Designing a helical minibinder against a Pseudoalteromonas DUF945 protein

Methionine is the signature residue of this site. It recurs along the helices of the target, a DUF945 domain-containing protein from Pseudoalteromonas, and gives them a greasy, pliable surface beside a set of strands and loops. No binding was measured for this account: every structure and every outcome is a computed prediction.

The target sequence, possibly one domain of the protein: MNKSTLAVAVVVLAGAGYVGANYYVNEQVKQEITKQIENFEQDSGLTVSFANSSVDLFTRGVEITDLTISQVDENIPIFTIEKLNIVGYEQDKISPYTELDLVGLKLAKEAEEFTQGMSPELVNATYHLNTSLAYDEASGASEFTFASSAEGIAKSSFNAALGNSKALMDASLAASKIQSDTPNLEQELQVQSQMMAAMQSLELKSLAVNIDNAGSLPQLLESEIAQQGMSKADFQAIVAQQLQMMMLPAEIQTAVNDFANGMESLSISVSIPQSQSMMALGQQLSMAMAQNPETLSELIEINASGK

The starting binder, 73 residues long: MGKLQRLLKRHREAMRELKRFIDREVEEFVQKHAPDDEEFRKVAEFLGSKVHEAIKLITLGALLHFYFGYGHN

This is the structural model for those sequences.
Amino acid sequence: MNKSTLAVAVVVLAGAGYVGANYYVNEQVKQEITKQIENFEQDSGLTVSFANSSVDLFTRGVEITDLTISQVDENIPIFTIEKLNIVGYEQDKISPYTELDLVGLKLAKEAEEFTQGMSPELVNATYHLNTSLAYDEASGASEFTFASSAEGIAKSSFNAALGNSKALMDASLAASKIQSDTPNLEQELQVQSQMMAAMQSLELKSLAVNIDNAGSLPQLLESEIAQQGMSKADFQAIVAQQLQMMMLPAEIQTAVNDFANGMESLSISVSIPQSQSMMALGQQLSMAMAQNPETLSELIEINASGK
Amino acid sequence: MGKLQRLLKRHREAMRELKRFIDREVEEFVQKHAPDDEEFRKVAEFLGSKVHEAIKLITLGALLHFYFGYGHN
Repeated sequence: MNKSTLAVAVVVLAGAGYVGANYYVNEQVKQEITKQIENFEQDSGLTVSFANSSVDLFTRGVEITDLTISQVDENIPIFTIEKLNIVGYEQDKISPYTELDLVGLKLAKEAEEFTQGMSPELVNATYHLNTSLAYDEASGASEFTFASSAEGIAKSSFNAALGNSKALMDASLAASKIQSDTPNLEQELQVQSQMMAAMQSLELKSLAVNIDNAGSLPQLLESEIAQQGMSKADFQAIVAQQLQMMMLPAEIQTAVNDFANGMESLSISVSIPQSQSMMALGQQLSMAMAQNPETLSELIEINASGK
Repeated sequence: MGKLQRLLKRHREAMRELKRFIDREVEEFVQKHAPDDEEFRKVAEFLGSKVHEAIKLITLGALLHFYFGYGHN
């Protein structure tokens, strides 16, 4: 993912800077959406306009349509979004399910400065982005997902199932409630301590990454390889060398190499059956890889395929 | 500085402190189990780096979800 594409995704998530799903009437929601947009514009140096907004009180969802994000000084459009859906956000408590869905993102023709180095197919593509966070308070389990697609080109997704995540949810809520520009040292130290403790205790139950061709992914990848003066065989050799240097498990290396050849799909999933912190898992994996490689299958289960 | 920028700055600071913690834990772990084994050190440092990156991604994702839910109050 190039730097400009990542920046756009971050700006869109923040630019949706949504007023919580607890708003109860369209006029009050418009006022709060406007306020959040103004805060985002202040934070980013961008301007945001939109055609309409609406609220679904049953689902706690908000829909904003026909957004345009522009540079503040020149009012030069950077991108447009057909629809932004925000579901399940709470103002003062941990939501059991939150989702942000961005439909129909397109880079503006005027945004040539931000599209330099991108292939014309990617510049003209329509993108969709989705992220969700599910949290079960009783068990402390949570699931984070992120999915993106470029219509007619490719889809990708990332999923993480987590355990012992209450500390992370509490720390995240506490951090989000800090509203003062003037630092309160005691509050700041408390939130920092909470976040550190949460990070050290977080458990990973599973991780999954998927990439799928949705039409022209192979043609796009082959074009990029050719632009670098390489053959496909040269590219595949470089990929294989990099995978060996990264000490990745053989199943993952095979899957990635197969994907580099077929350019159709990549699926990697890892399951961790025992409850433990990510720090403890890393140490156990280190011991197993160095001393007891037969025990690796007790620590992680890997399923990987590529084509 | 806006609220989102302050939140991202705090996250960067926390991740920097976590990196120092992880680096200490990896060094102590290597010294305890295999101080002269270069391959073990490489594996332990690699996995420590990946734990740090995974925690960074996951916790940033969670923090942004809460920002959108609370950022207007």

The binder had two helices. Helix 1 ran along target M196, M199, M279 and M287, while helix 2 led from target M246 and M247 past F158 and L168 to the strands around T98 and T131. Each design was made by editing the best one so far, the working design, and was compared with it. Edits always name binder residues.

Design 1. L47K+G71R ranked far lower than the start. No reliable binding pose emerged, so there were no new contacts to read. In helix 2, binder L47 had rested against target L285 and S286, whereas G71 had no consistent partner. Putting a charged lysine on that largely nonpolar patch is a plausible cause, though the arginine may have contributed. The start remained the working design.

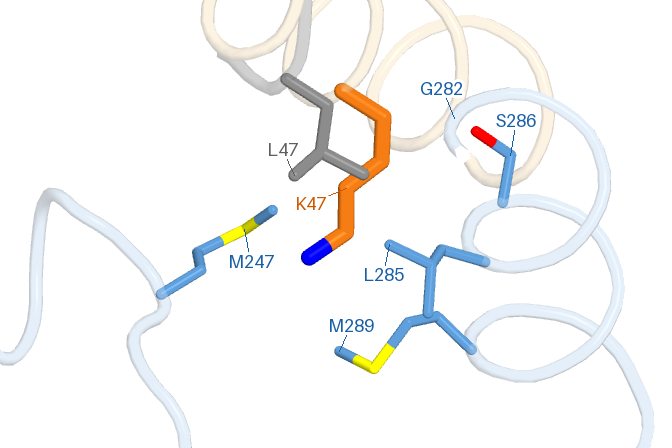
L47K beside target M247, G282, L285, S286 and M289, with the old side chain in gray, the new one in orange and target residues in blue, as in all the close-ups. Throughout, dashed lines are the polar contacts of just the one model drawn; only those that persist from model to model count as bonds in the text.

Design 2. I22M, on its own, was predicted to bind better and became the working design. This helix 1 position touched target M279 both before and after, so the contacts do not really explain the gain. An unbranched, flexible methionine may settle against another methionine more easily than isoleucine does, and it is also more comfortable in a helix.

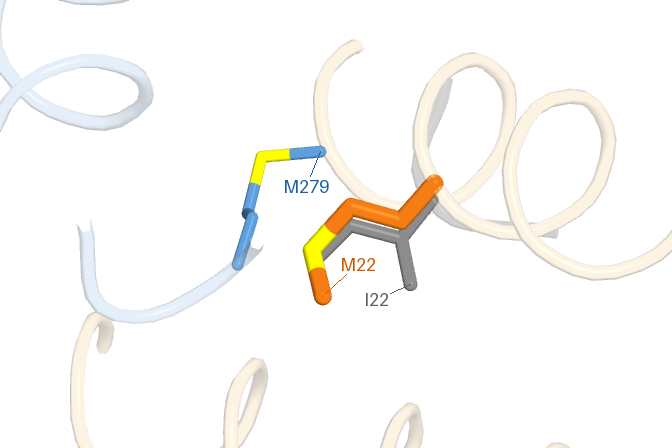
I22M next to target M279.

Design 3. E39L+F68I ranked higher, and both edits were carried forward. Early in helix 2, binder E39 had only grazed target M247, and leucine made a proper nonpolar contact there. At the far end, binder F68 had lain among target L13, A14, G17, Y89 and L100; the smaller isoleucine kept A14 and met I86 and T98 instead. Either change could have improved the fit, and this pair did not separate them.

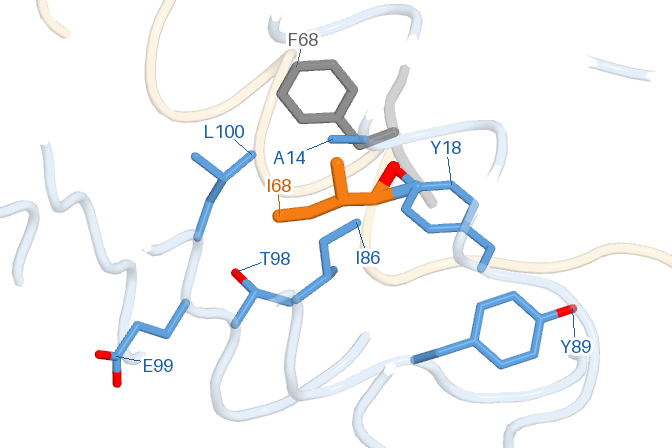
F68I among target A14, Y18, I86, Y89, T98, E99 and L100.

Design 4. With F29Y+Y70K, predicted binding was much worse. Binder F29, in helix 1, had covered target Q283, S286 and M287. Tyrosine hydrogen-bonded to the Q283 backbone but left the other two. In helix 2, binder Y70 had spread over target D92, K93, I94 and L173, while lysine reached only S176. Both edits gave up broad aromatic packing, which the new hydrogen bond apparently could not repay.

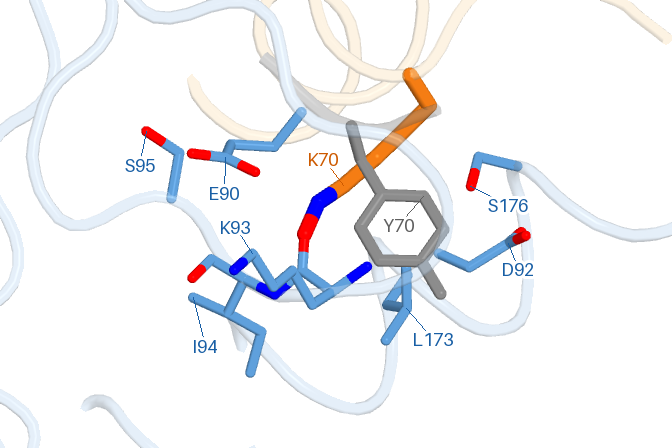
Y70K with target E90, D92, K93, I94, S95, L173 and S176.

Design 5. L63T+F66H fell far down the ranking. In helix 2, binder L63 had lightly brushed target S172, and threonine found no lasting partner. Histidine at 66 kept the phenylalanine's contacts with target S172 and L173 but lost S176. Making both positions smaller and more polar probably weakened the nonpolar face offered to this target helix.

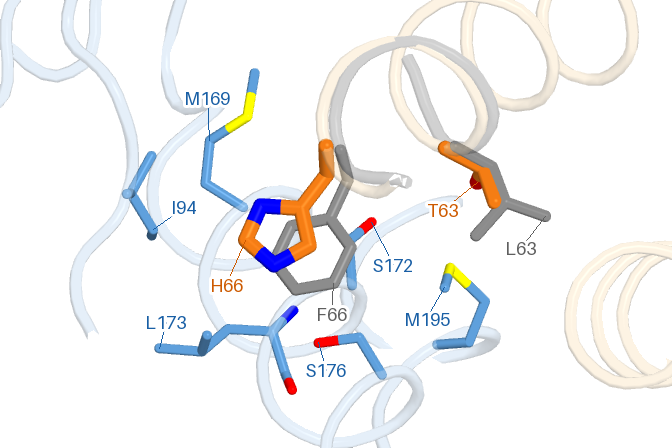
F66H and L63T near target I94, M169, S172, L173, S176 and M195.

Design 6. A44D+F66Y was predicted to bind worse. Binder A44, in helix 2, had hardly met target S286, and aspartate hydrogen-bonded to it. Tyrosine at 66 kept target S172 and L173 and exchanged S176 for I94, L133 and M169. These local contacts looked favorable and do not explain the result. Burying a carboxylate or a hydroxyl may have carried a cost, and elsewhere binder F29 and H33 lost target Q283 and M287, respectively.

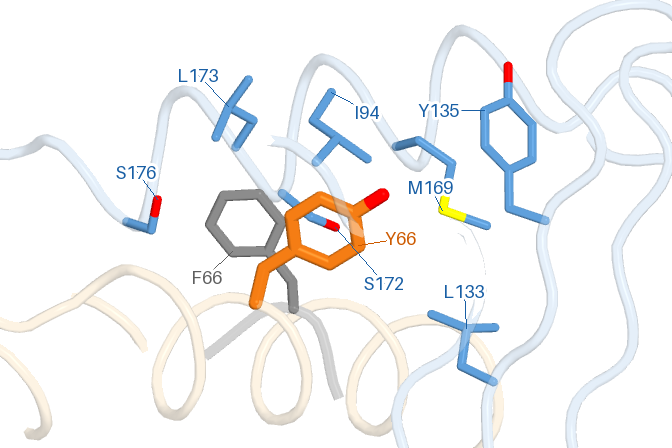
F66Y among target I94, L133, Y135, M169, S172, L173 and S176.

Design 7. F66T+G69F ranked much lower. Threonine at 66 hydrogen-bonded to the backbone of target S172 but no longer reached L173 or S176. Binder G69, late in helix 2, had made a main-chain hydrogen bond with target E90; phenylalanine lost it and leaned on target Y18, I86 and T98. Like histidine and tyrosine, threonine added polarity at 66, which suggests a preference for a plain nonpolar ring, although each came with a second edit.

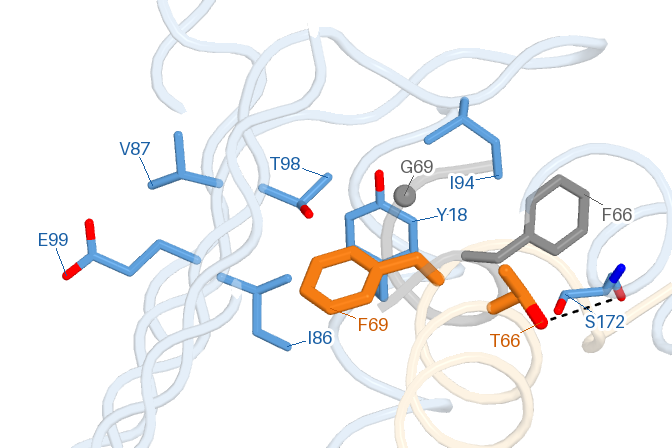
G69F and F66T with target Y18, I86, V87, I94, T98, E99 and S172.

Design 8. For H33M+I58M the prediction was worse binding, and the binder adopted a different pose. Binder H33, in helix 1, had touched target M287, whereas methionine met M245. In helix 2, binder I58 had spanned target F158, A160 and L162, and methionine retained only F158. A compact, branched side chain may suit those strands better, but with the whole binder moved, neither edit could be singled out.

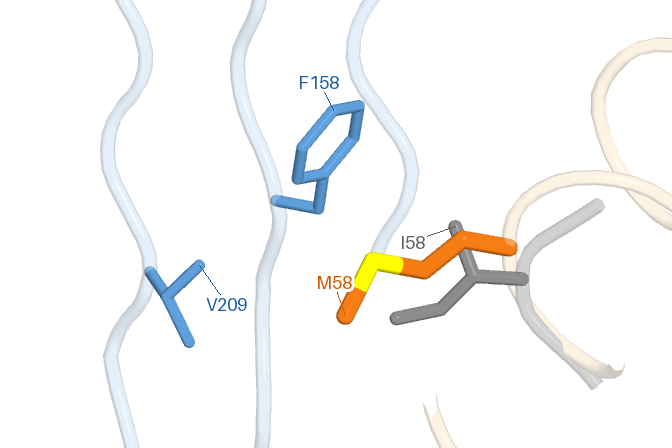
I58M near target F158 and V209, with the old binder overlaid on the new pose.

Design 9. F21S+H72W ranked lower than the working design. Binder F21, in helix 1, had lain against target Q200 and M279, and serine offered just a hydrogen bond to Q200. In the tail, binder H72 had hydrogen-bonded to target Q91 and S176 and touched K177; tryptophan lay against Y89 instead. Neighboring binder G71 and N73 also lost hydrogen bonds. Lost nonpolar cover and a rearranged tail could each account for the drop.

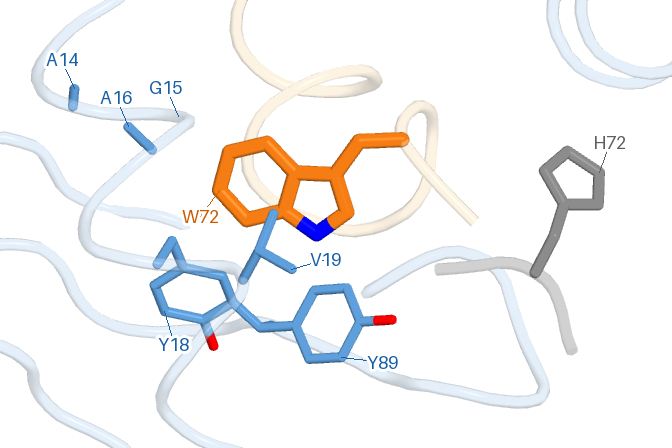
H72W with target A14, G15, A16, Y18, V19 and Y89, the old binder overlaid on the new pose.

Design 10. The single edit M1I was predicted to bind far worse. At the binder's N-terminus, methionine had only skimmed target D43, while isoleucine made a main-chain hydrogen bond with it and touched S44. Farther off, binder L4, A14 and L39 lost target V11, M195 and M247, respectively. The contacts give no convincing reason for so large an effect from a terminal residue.

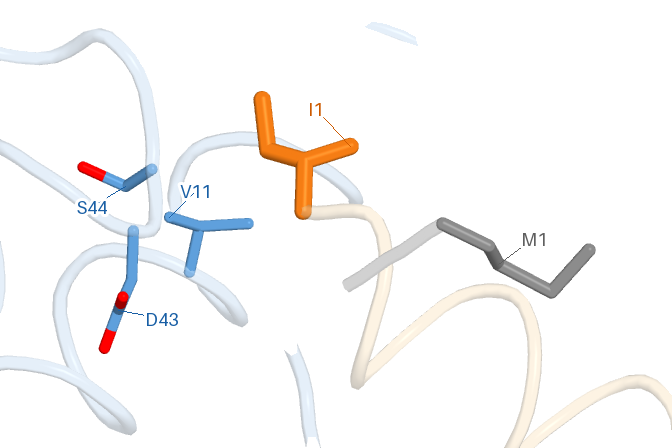
M1I beside target V11, D43 and S44, with the old binder overlaid on the new pose.

Design 11. H65W+G71N ranked far lower, with the binder in another pose. Binder H65, in helix 2, had hydrogen-bonded to target T98, T131 and the S132 backbone while nestling against L133 and F144. Tryptophan lost those bonds and touched only target L133 and M169. Asparagine at 71 gave up the glycine's main-chain bonds to target E90 and D92. The histidine pocket probably needs a small polar ring, and since arginine at 71 had also been part of a large drop, the glycine may matter too.

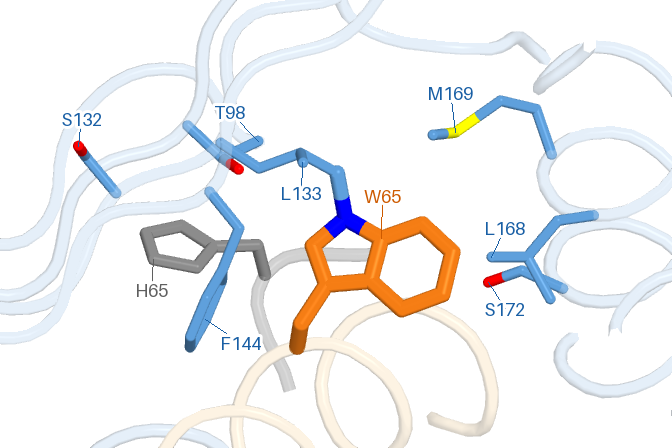
H65W among target T98, S132, L133, F144, L168, M169 and S172.

Design 12. Predicted binding was much worse after I55V+L57R, and the pose shifted. In mid helix 2, valine at 55 preserved the isoleucine's contacts with target M199 and M278. Arginine at 57, however, abandoned the leucine's contact with target F158, and binder I58 came away from target A160. The charge beside these nonpolar strands is the likelier culprit, though it was not tested alone.

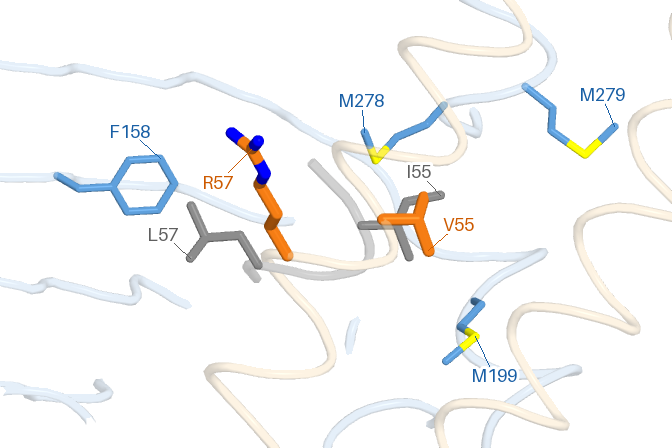
I55V and L57R with target F158, M199, M278 and M279.

Design 13. E17D+N73D ranked lower. In helix 1, aspartate at 17 kept the glutamate's contact with target M196 and added a hydrogen bond to Q192. At the C-terminus, binder N73 had hydrogen-bonded to target Q91 and D92, whereas aspartate left both and just brushed Q179. Repulsion from the acidic D92 is a reasonable guess, though the shorter side chain at 17 may share the blame.

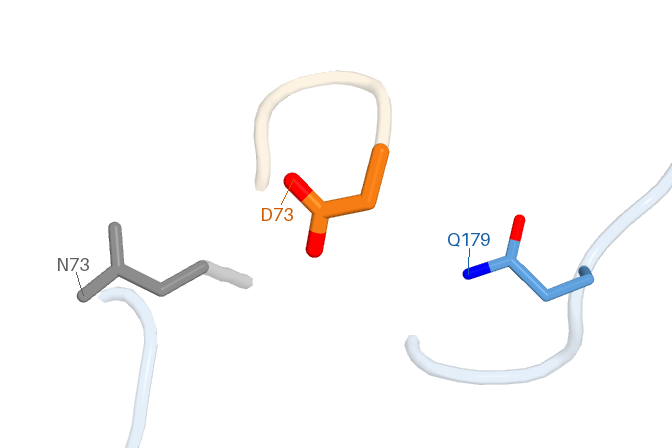
N73D near target Q179, with the old binder overlaid on the new pose.

Design 14. L39E+A62V was predicted to bind better and became the working design. Restoring glutamate at 39 gave up the contact with target M247, so that leucine was evidently dispensable in this setting. In helix 2, binder A62 had scarcely reached target L133 and L168, while valine sat firmly against F144 and L168. Filling a small nonpolar gap is the natural explanation, although valine was never tried without the reversion.

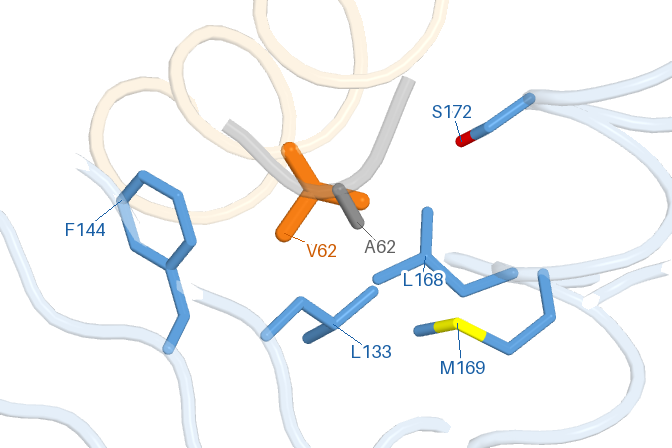
A62V among target L133, F144, L168, M169 and S172.

Design 15. A14D+H33G ranked far lower and yielded no trustworthy pose. Binder A14 had sat against target M196 and M199, and binder H33 against target M287. Aspartate would push a charge into the methionine surface, and glycine would remove a contact and loosen helix 1; either could have done the damage.

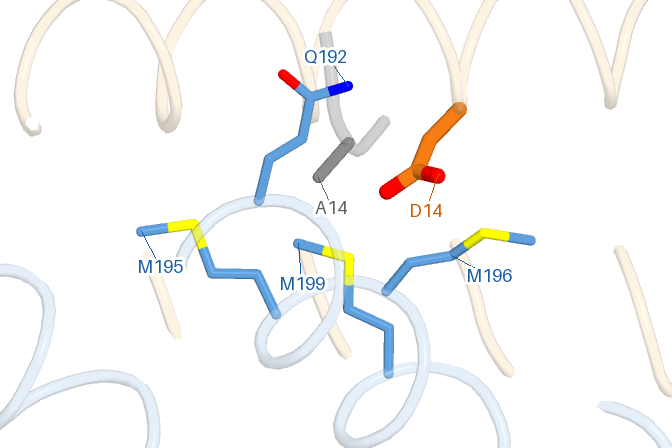
A14D near target Q192, M195, M196 and M199, with the variant overlaid on the earlier design's pose.

The best overall was design 14, which carried I22M+A62V+F68I relative to the start. It ranked far higher than the start, and its interface was predicted with confidence.

Its sequence: MGKLQRLLKRHREAMRELKRFMDREVEEFVQKHAPDDEEFRKVAEFLGSKVHEAIKLITLGVLLHFYIGYGHN

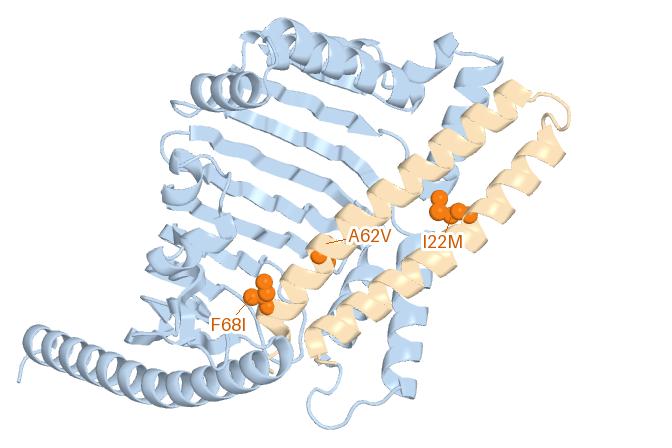
The whole final complex, with the target in pale blue, the binder in pale orange and the side chains that differ from the start as orange spheres.

The predictions favor a continuous nonpolar face against this target's methionines. On binder helix 1, that means a small A14 against target M196 and M199, methionine at 22 against target M279, and aromatic F21 and F29 on either side. On helix 2, it means L47 against target L285, I55 against M199 and M278, and L57 and I58 over the strands at F158, A160 and L162. Farther along, the favored set is valine at 62 against target F144 and L168, phenylalanine at 66 among I94, M169 and L173, isoleucine at 68 against L100, and tyrosine at 70 against Y89 and L173.

Polar groups appear to belong where they have specific partners. Binder H65 hydrogen-bonded to target Y89, T98 and T131 in the final model, and binder R6 and R10, never edited, formed salt bridges with target E188. The predictions argue against charges at binder 14, 47 and 57, added polarity at 66, bulk at 65, and changes that disturb the tail's hydrogen bonds or replace M1 with isoleucine. Most of these lessons come from paired edits and remain inferences, but a new hydrogen bond repeatedly failed to make up for lost packing.